Researcher: What surface does this antibody Fv cover on its target, the peptidase S59 domain of Dictyostelium discoideum Nup98-Nup96?

The target sequence is: RDGYQCVPSIKELSKKTDKELSSVQGFTISRDGCGSIYFPGSTNLVALDLDDIVDIEPREVSVYKDEETKPEIGYGLNRDAVVTLENCWPKNKNGEVVKEDGTILDKYENALKKVSAKSDCGFVSYSRSNGTWVFTVKHF

The starting design is: VH: QVQLQESGPGLVKPSQTLSLTCSFSGFSFRGVGQIVGWIRQPSGKGLEWLAHISAKNAKHYNPSLKSRLTISKDTSKNQVSLKITSVTAADTAVYFCARSSSPTGVLDSWGQGTLVTVSS VL: DIQMTQSTSSLSASVGDRVTITCRASQSIGFDLNWYQQKPGKAVKLLIYWADQLQSGVPSRFSGSGSGTDYTLTISSLQQEDFATYFCQQDYSLPSTFGQGTKLEIK

Modeller: It covers a lysine-rich helix running from about I104 to S119, a neighbouring strand around E60 and V61, and nearby loops. Binder residues carry VH or VL, and all others are the target's. Numbering is sequential along each chain. Nothing here is measured: all structures and effects on binding are computed.

Researcher: Does VH L107->F, at a position with no steady target contact, give better affinity than the starting baseline?

Modeller: No, predicted affinity is about equal. The phenylalanine makes no lasting contact either, which probably explains the tie. The baseline stays.

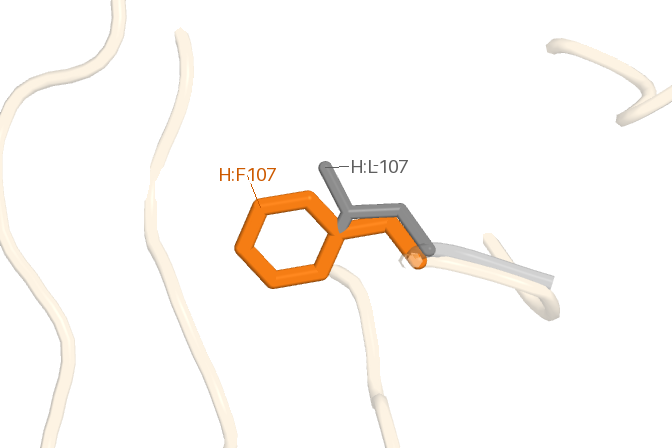
VH L107->F, with the old side chain gray and the new one orange; target residues, blue in close-ups, are too distant to appear. Only one of the repeated predictions is pictured each time, with dashes for its possible hydrogen bonds; the description keeps to bonds found in a majority of the models.

Researcher: Take VH K59->H with VL F31->E and VL Q53->F. The old residues respectively graze D120, rest on K107 and touch I104. Is binding enhanced?

Modeller: No, it is predicted to be diminished, so the variant is dropped. VL E31 forms a salt bridge with K107 and VL F53 lies against I104 and K107, while VH H59 makes no steady contact. Elsewhere, VL D32 loses its hydrogen bond to N110 and VL L54 leaves K93. Those losses may outweigh the gains, but no single mutation can be blamed.

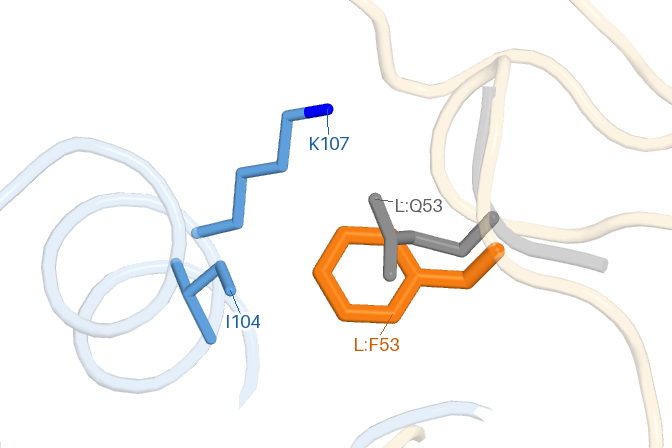
VL Q53->F beside target I104 and K107.

Researcher: VH K56 rests on F140, and the backbone of VH G105 hydrogen-bonds to K118. What follows from VH K56->N with VH G105->S?

Modeller: Improvement, as modelled, and this becomes the baseline. VH N56 hydrogen-bonds to the S119 backbone. VH S105 keeps the backbone bond, adds a side-chain bond to K118 and touches A111 and K114. Compact polar groups seem to suit this helix, though the two contributions cannot be separated.

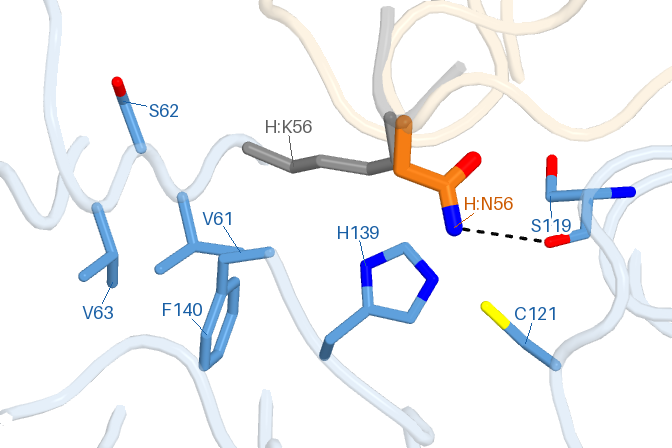
VH K56->N with target residues including S119, H139 and F140.

Researcher: Do VH G31->Y, VH V32->L and VH S54->W together represent an improvement? The glycine brushes E60, the valine sits against V61 and F135, and the serine meets S119.

Modeller: No, a slight predicted regression, and they are not kept. VH Y31 covers E57 and E60 through S62, VH L32 adds F140, and VH W54 adds V115 and K118. However, VH I35 and VH H52 come away from K118, so the added bulk may disturb the existing fit.

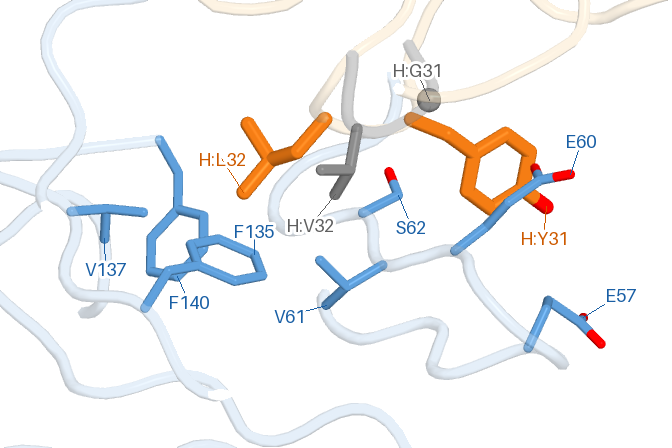
VH V32->L and VH G31->Y near target E60, V61, F135 and F140.

Researcher: Consider VH R30->T, VH G33->L and VH L107->F. The arginine skims D55, V61, S62 and K65, the glycine skims V115 and S119, and the leucine has no steady partner. Is affinity better than the baseline's?

Modeller: Yes, predicted affinity is better, and all three carry forward. VH T30 hydrogen-bonds to S62 through backbone and side chain and leans on K65. VH L33 makes a backbone bond to E60 and nestles against E60, V115, W133 and F135. VH G31 and VH V32 gain backbone bonds too, suggesting that CDR-H1 settles more closely along the strand. VH F107 still has no steady contact and is neutral alone, so the loop pair is the likelier cause.

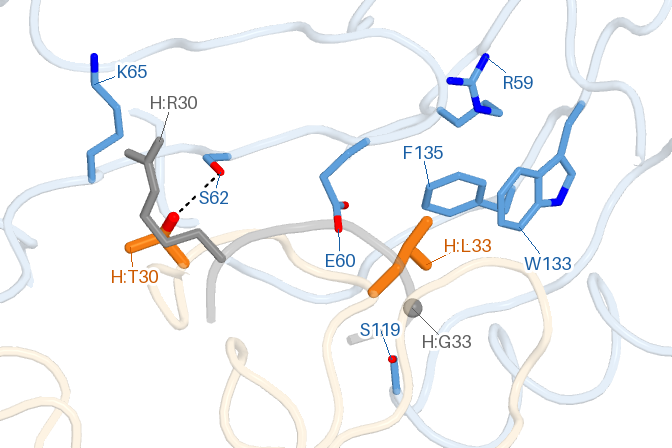
VH G33->L and VH R30->T with target E60, S62, K65, W133 and F135.

Researcher: Is binding enhanced by VH L33->H, replacing that leucine against E60, V115, W133 and F135?

Modeller: No, it is computed to be essentially unaltered, so leucine stays. Histidine retains the backbone bond to E60 and contact with the hydrophobic residues. The patch apparently accepts a moderately sized polar ring.

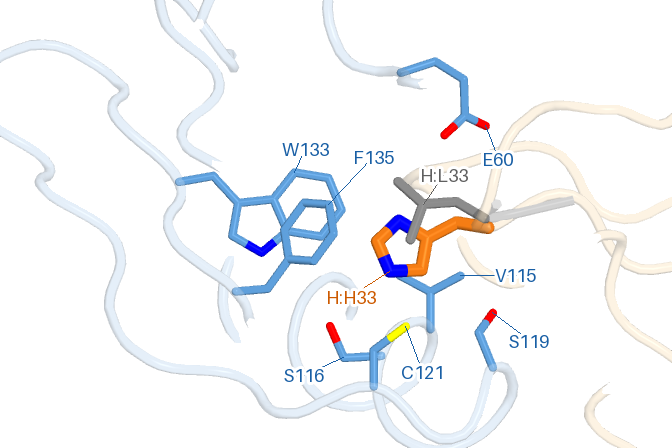
VH L33->H among target E60, V115, W133 and F135.

Researcher: VH S105 now touches K114 and V115 and hydrogen-bonds to K118. What is the consequence of VH S105->W?

Modeller: None, by prediction, and serine remains. Tryptophan lies on A111 and V115 without the K118 bonds, while VH H52 gains a bond to the K118 backbone and VH S102 to R59. Gains and losses may cancel.

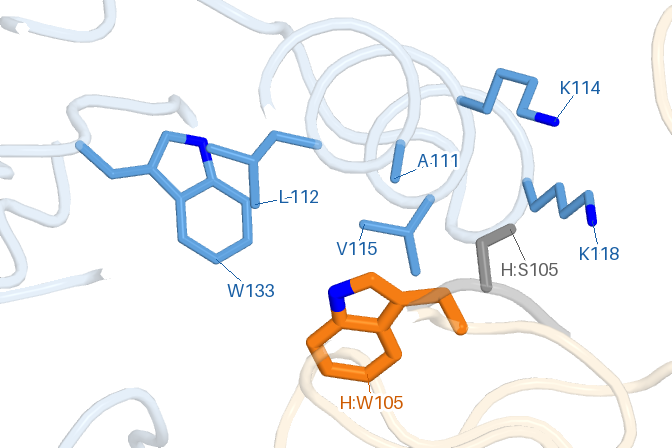
VH S105->W near target A111, K114, V115 and K118.

Researcher: Is VL Q53->V an improvement, where the glutamine rests against I104?

Modeller: No, modelled binding is neither better nor worse, and the baseline holds. Valine only grazes I104 and K107, but VL W50 picks up I104, possibly compensating.

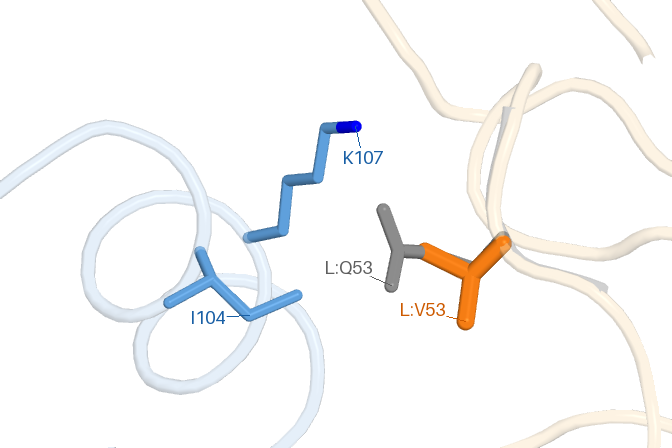
VL Q53->V beside target I104 and K107.

Researcher: Does combining VH L33->I, VH H52->D and VL Y49->W give better affinity? The leucine meets E60 and the hydrophobic patch, the histidine lies against K118, and the framework tyrosine just reaches K91.

Modeller: No, predicted affinity is far poorer, and the set is discarded. VH I33 keeps V115 and W133 but loses E60 and F135, and neighbouring backbone bonds to the strand disappear. VH D52 holds no steady contact despite a charge that could pair with K118, and VL W49 still only brushes K91. Isoleucine's branching near the backbone might unsettle the loop, or losing the histidine might matter more; this variant cannot tell us which.

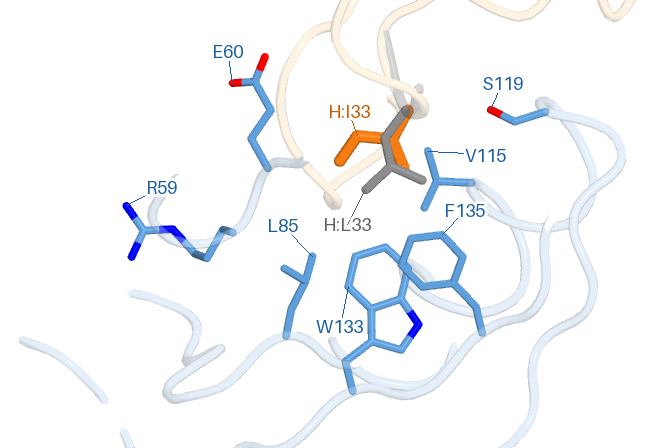
VH L33->I among target E60, V115, W133 and F135.

Researcher: Is binding enhanced by VH T30->S, VH L33->G and VL F31->Y? The threonine holds S62 and K65, the leucine E60 and the patch, and the phenylalanine K107.

Modeller: No, it is expected to be diminished, so none is retained. VH S30 keeps K65 and the backbone bond to S62 but lacks the side-chain bond. VH G33 hardly reaches V115 and S119, while VL Y31 adds T103. VH G31 and VH V32 lose backbone bonds, so a looser CDR-H1 is a plausible cause.

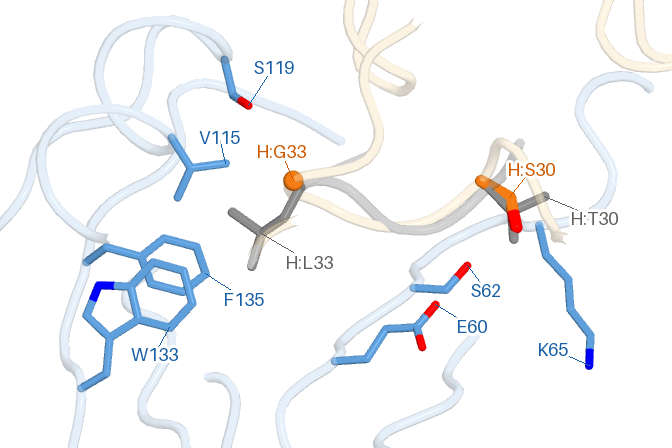
VH L33->G and VH T30->S with target E60, S62, V115 and W133.

Researcher: VH I35 sits against K118. Give me a verdict on VH I35->W.

Modeller: Decline, in the predictions, so isoleucine stays. Tryptophan contacts V115, K118 and S119, hydrogen-bonding to S119 and the K118 backbone. Yet K118 loses its salt bridge with VL D91 and its bond to the VH S105 side chain. The large ring probably disrupts the arrangement around that lysine, despite making more contact itself.

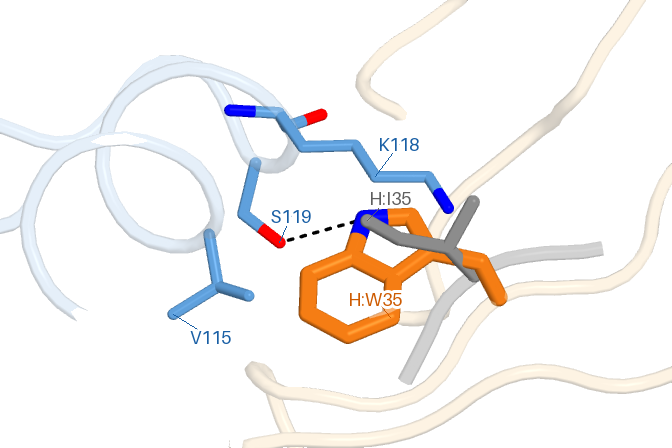
VH I35->W beside target V115, K118 and S119.

Researcher: VL D32 hydrogen-bonds to N110 and forms a salt bridge with K114. Does VL D32->T represent an improvement?

Modeller: No, predicted binding is neither better nor worse, and aspartate is kept. Threonine only skims N110, and even the VL D91 salt bridge to K114 goes. The contacts do not explain why this costs so little.

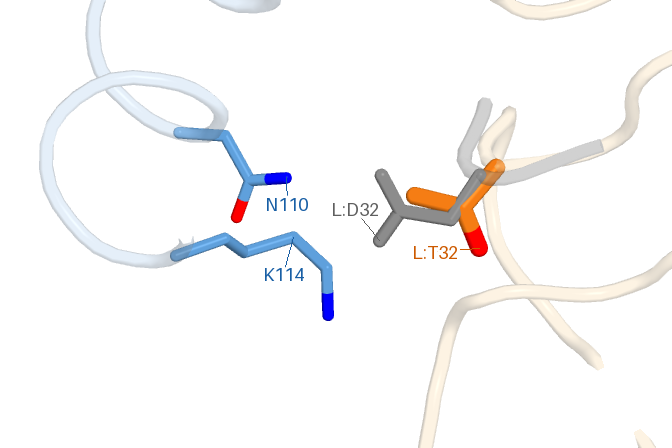
VL D32->T beside target N110 and K114.

Researcher: Does VH L33->W give better affinity than the leucine lying on E60, V115, W133 and F135?

Modeller: No, computed affinity is poorer, and the baseline stands. Tryptophan reaches R59 and bonds to its backbone, but both it and VH V32 lose F135 and their backbone bonds to E60. It may be too large to fit without shifting the loop.

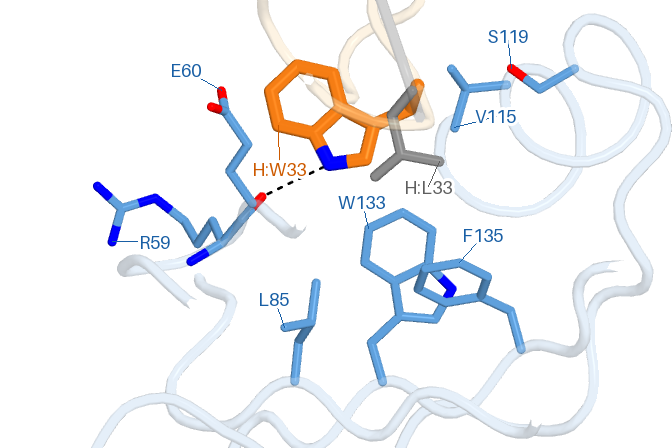
VH L33->W among target R59, E60, V115 and W133.

Researcher: Is binding enhanced by VL Y49->Q, at the framework tyrosine that brushes K91?

Modeller: No, it is essentially unaltered in the model, so tyrosine remains. Glutamine has no lasting target contact, suggesting that the light touch on K91 contributes little.

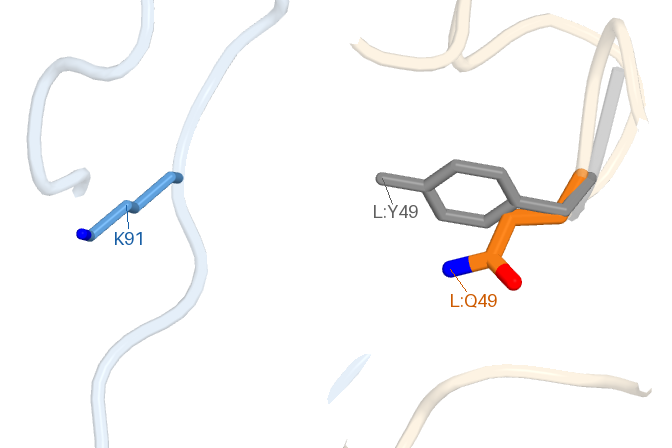
VL Y49->Q near target K91.

Researcher: How would you sum up VH L33->A, again replacing the leucine against E60 and the hydrophobic patch?

Modeller: No predicted change, and leucine is retained. Alanine touches only V115, while VH G31 gains a backbone bond to E60 as VH V32 loses its own. Filling the patch therefore seems unnecessary. A modest side chain may be enough to restrain the loop, though that is an inference.

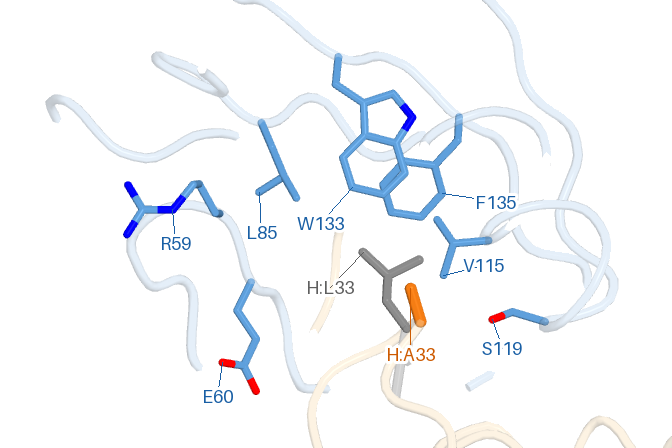
VH L33->A among target E60, V115, W133 and F135.

Researcher: VH P103 rests on Y108 and L112. Is VH P103->D an improvement?

Modeller: Yes, a predicted improvement, and it becomes the baseline. Aspartate gives up those contacts for a salt bridge with R59. VH S100 also gains a hydrogen bond to K118, and VH S105 regains A111. Charge pairing probably helps, and removing proline's constraint may let CDR-H3 adjust.

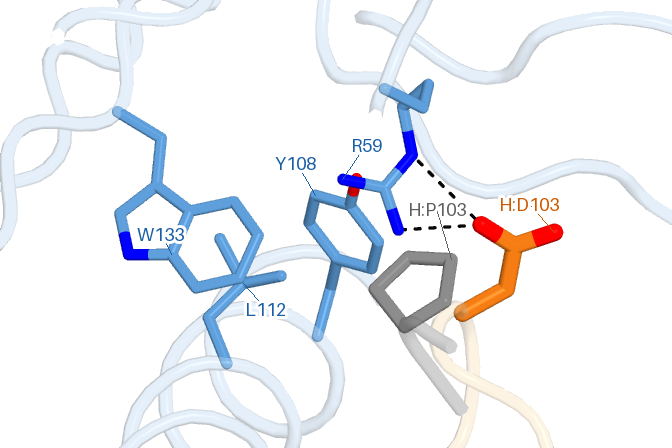
VH P103->D with target R59, Y108, L112 and W133.

Researcher: VL F31 now lies against K107 and N110. Does VL F31->Y alone give better affinity?

Modeller: No, expected affinity is about equal, so phenylalanine stays. Tyrosine keeps K107 and trades N110 for T103. Either ring seems able to rest against the lysine.

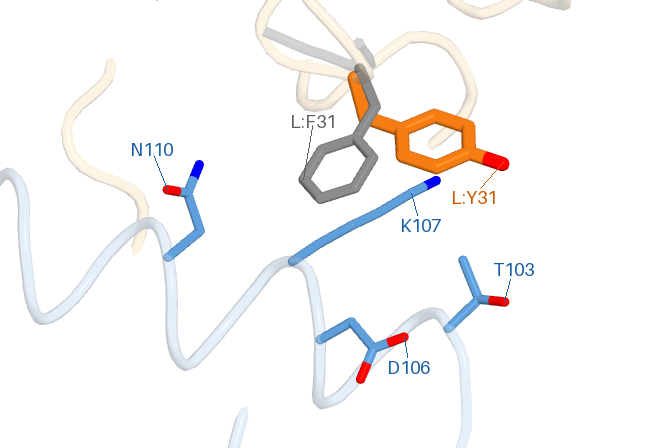
VL F31->Y near target T103, D106, K107 and N110.

Researcher: Is binding enhanced by VH T30->W, VL F31->R and VL L54->Y? The threonine bonds to S62 and touches K65, the phenylalanine meets K107 and N110, and the leucine meets K93.

Modeller: No, modelled binding is diminished, and the baseline is unchanged. VH W30 lies on S62 and K65, keeping the backbone bond to S62 but not the side-chain bond. VL R31 only grazes K107, while VL Y54 stays on K93. The lost hydroxyl or a positive charge near lysine could be responsible, but neither is isolated.

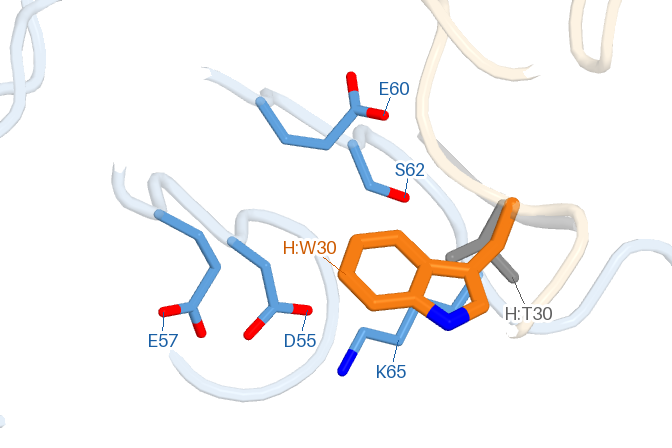
VH T30->W near target E57, E60, S62 and K65.

Researcher: Which design is best overall?

Modeller: The one carrying R30->T, G33->L, K56->N, P103->D, G105->S and L107->F, all in VH. It is predicted to bind far better than the start, with a confidently modelled interface.

Its sequence is: VH: QVQLQESGPGLVKPSQTLSLTCSFSGFSFTGVLQIVGWIRQPSGKGLEWLAHISANNAKHYNPSLKSRLTISKDTSKNQVSLKITSVTAADTAVYFCARSSSDTSVFDSWGQGTLVTVSS VL: DIQMTQSTSSLSASVGDRVTITCRASQSIGFDLNWYQQKPGKAVKLLIYWADQLQSGVPSRFSGSGSGTDYTLTISSLQQEDFATYFCQQDYSLPSTFGQGTKLEIK

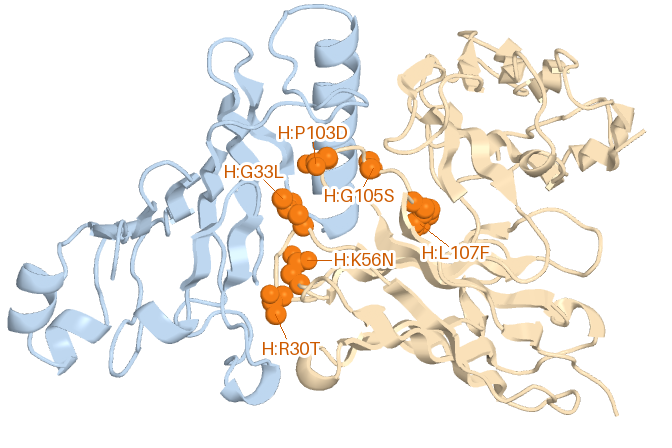
The final complex, with the target pale blue, the binder pale orange and side chains that differ from the start as orange spheres.

Researcher: What does this target want from a binder?

Modeller: The predictions favor a CDR-H1 whose backbone bonds along E60 to S62, with threonine at VH 30 and valine at VH 32 against V61 and F135. At VH 33, leucine, histidine and alanine serve about equally. They also favor an acidic residue at VH 103 facing R59 and, as a pair, small hydrogen-bonding side chains at VH 56 and VH 105.

On the helix, the favored design surrounds K118 with VH I35, VH H52, VH H60 and the acidic VL D91, while aromatic VL F31 and VL W50 and acidic VL D52 meet K107. VL 32, VL 49, VL 53 and VH 105 each tolerate the single replacement examined.

The predictions argue against tryptophan at VH 33 or VH 35. Less certainly, because they come in combinations, glycine or isoleucine at VH 33, aspartate at VH 52 and charged residues at VL 31 look unfavorable. Above all, avoid adding contact at the expense of the loop's fit along the strand or the arrangement around K118.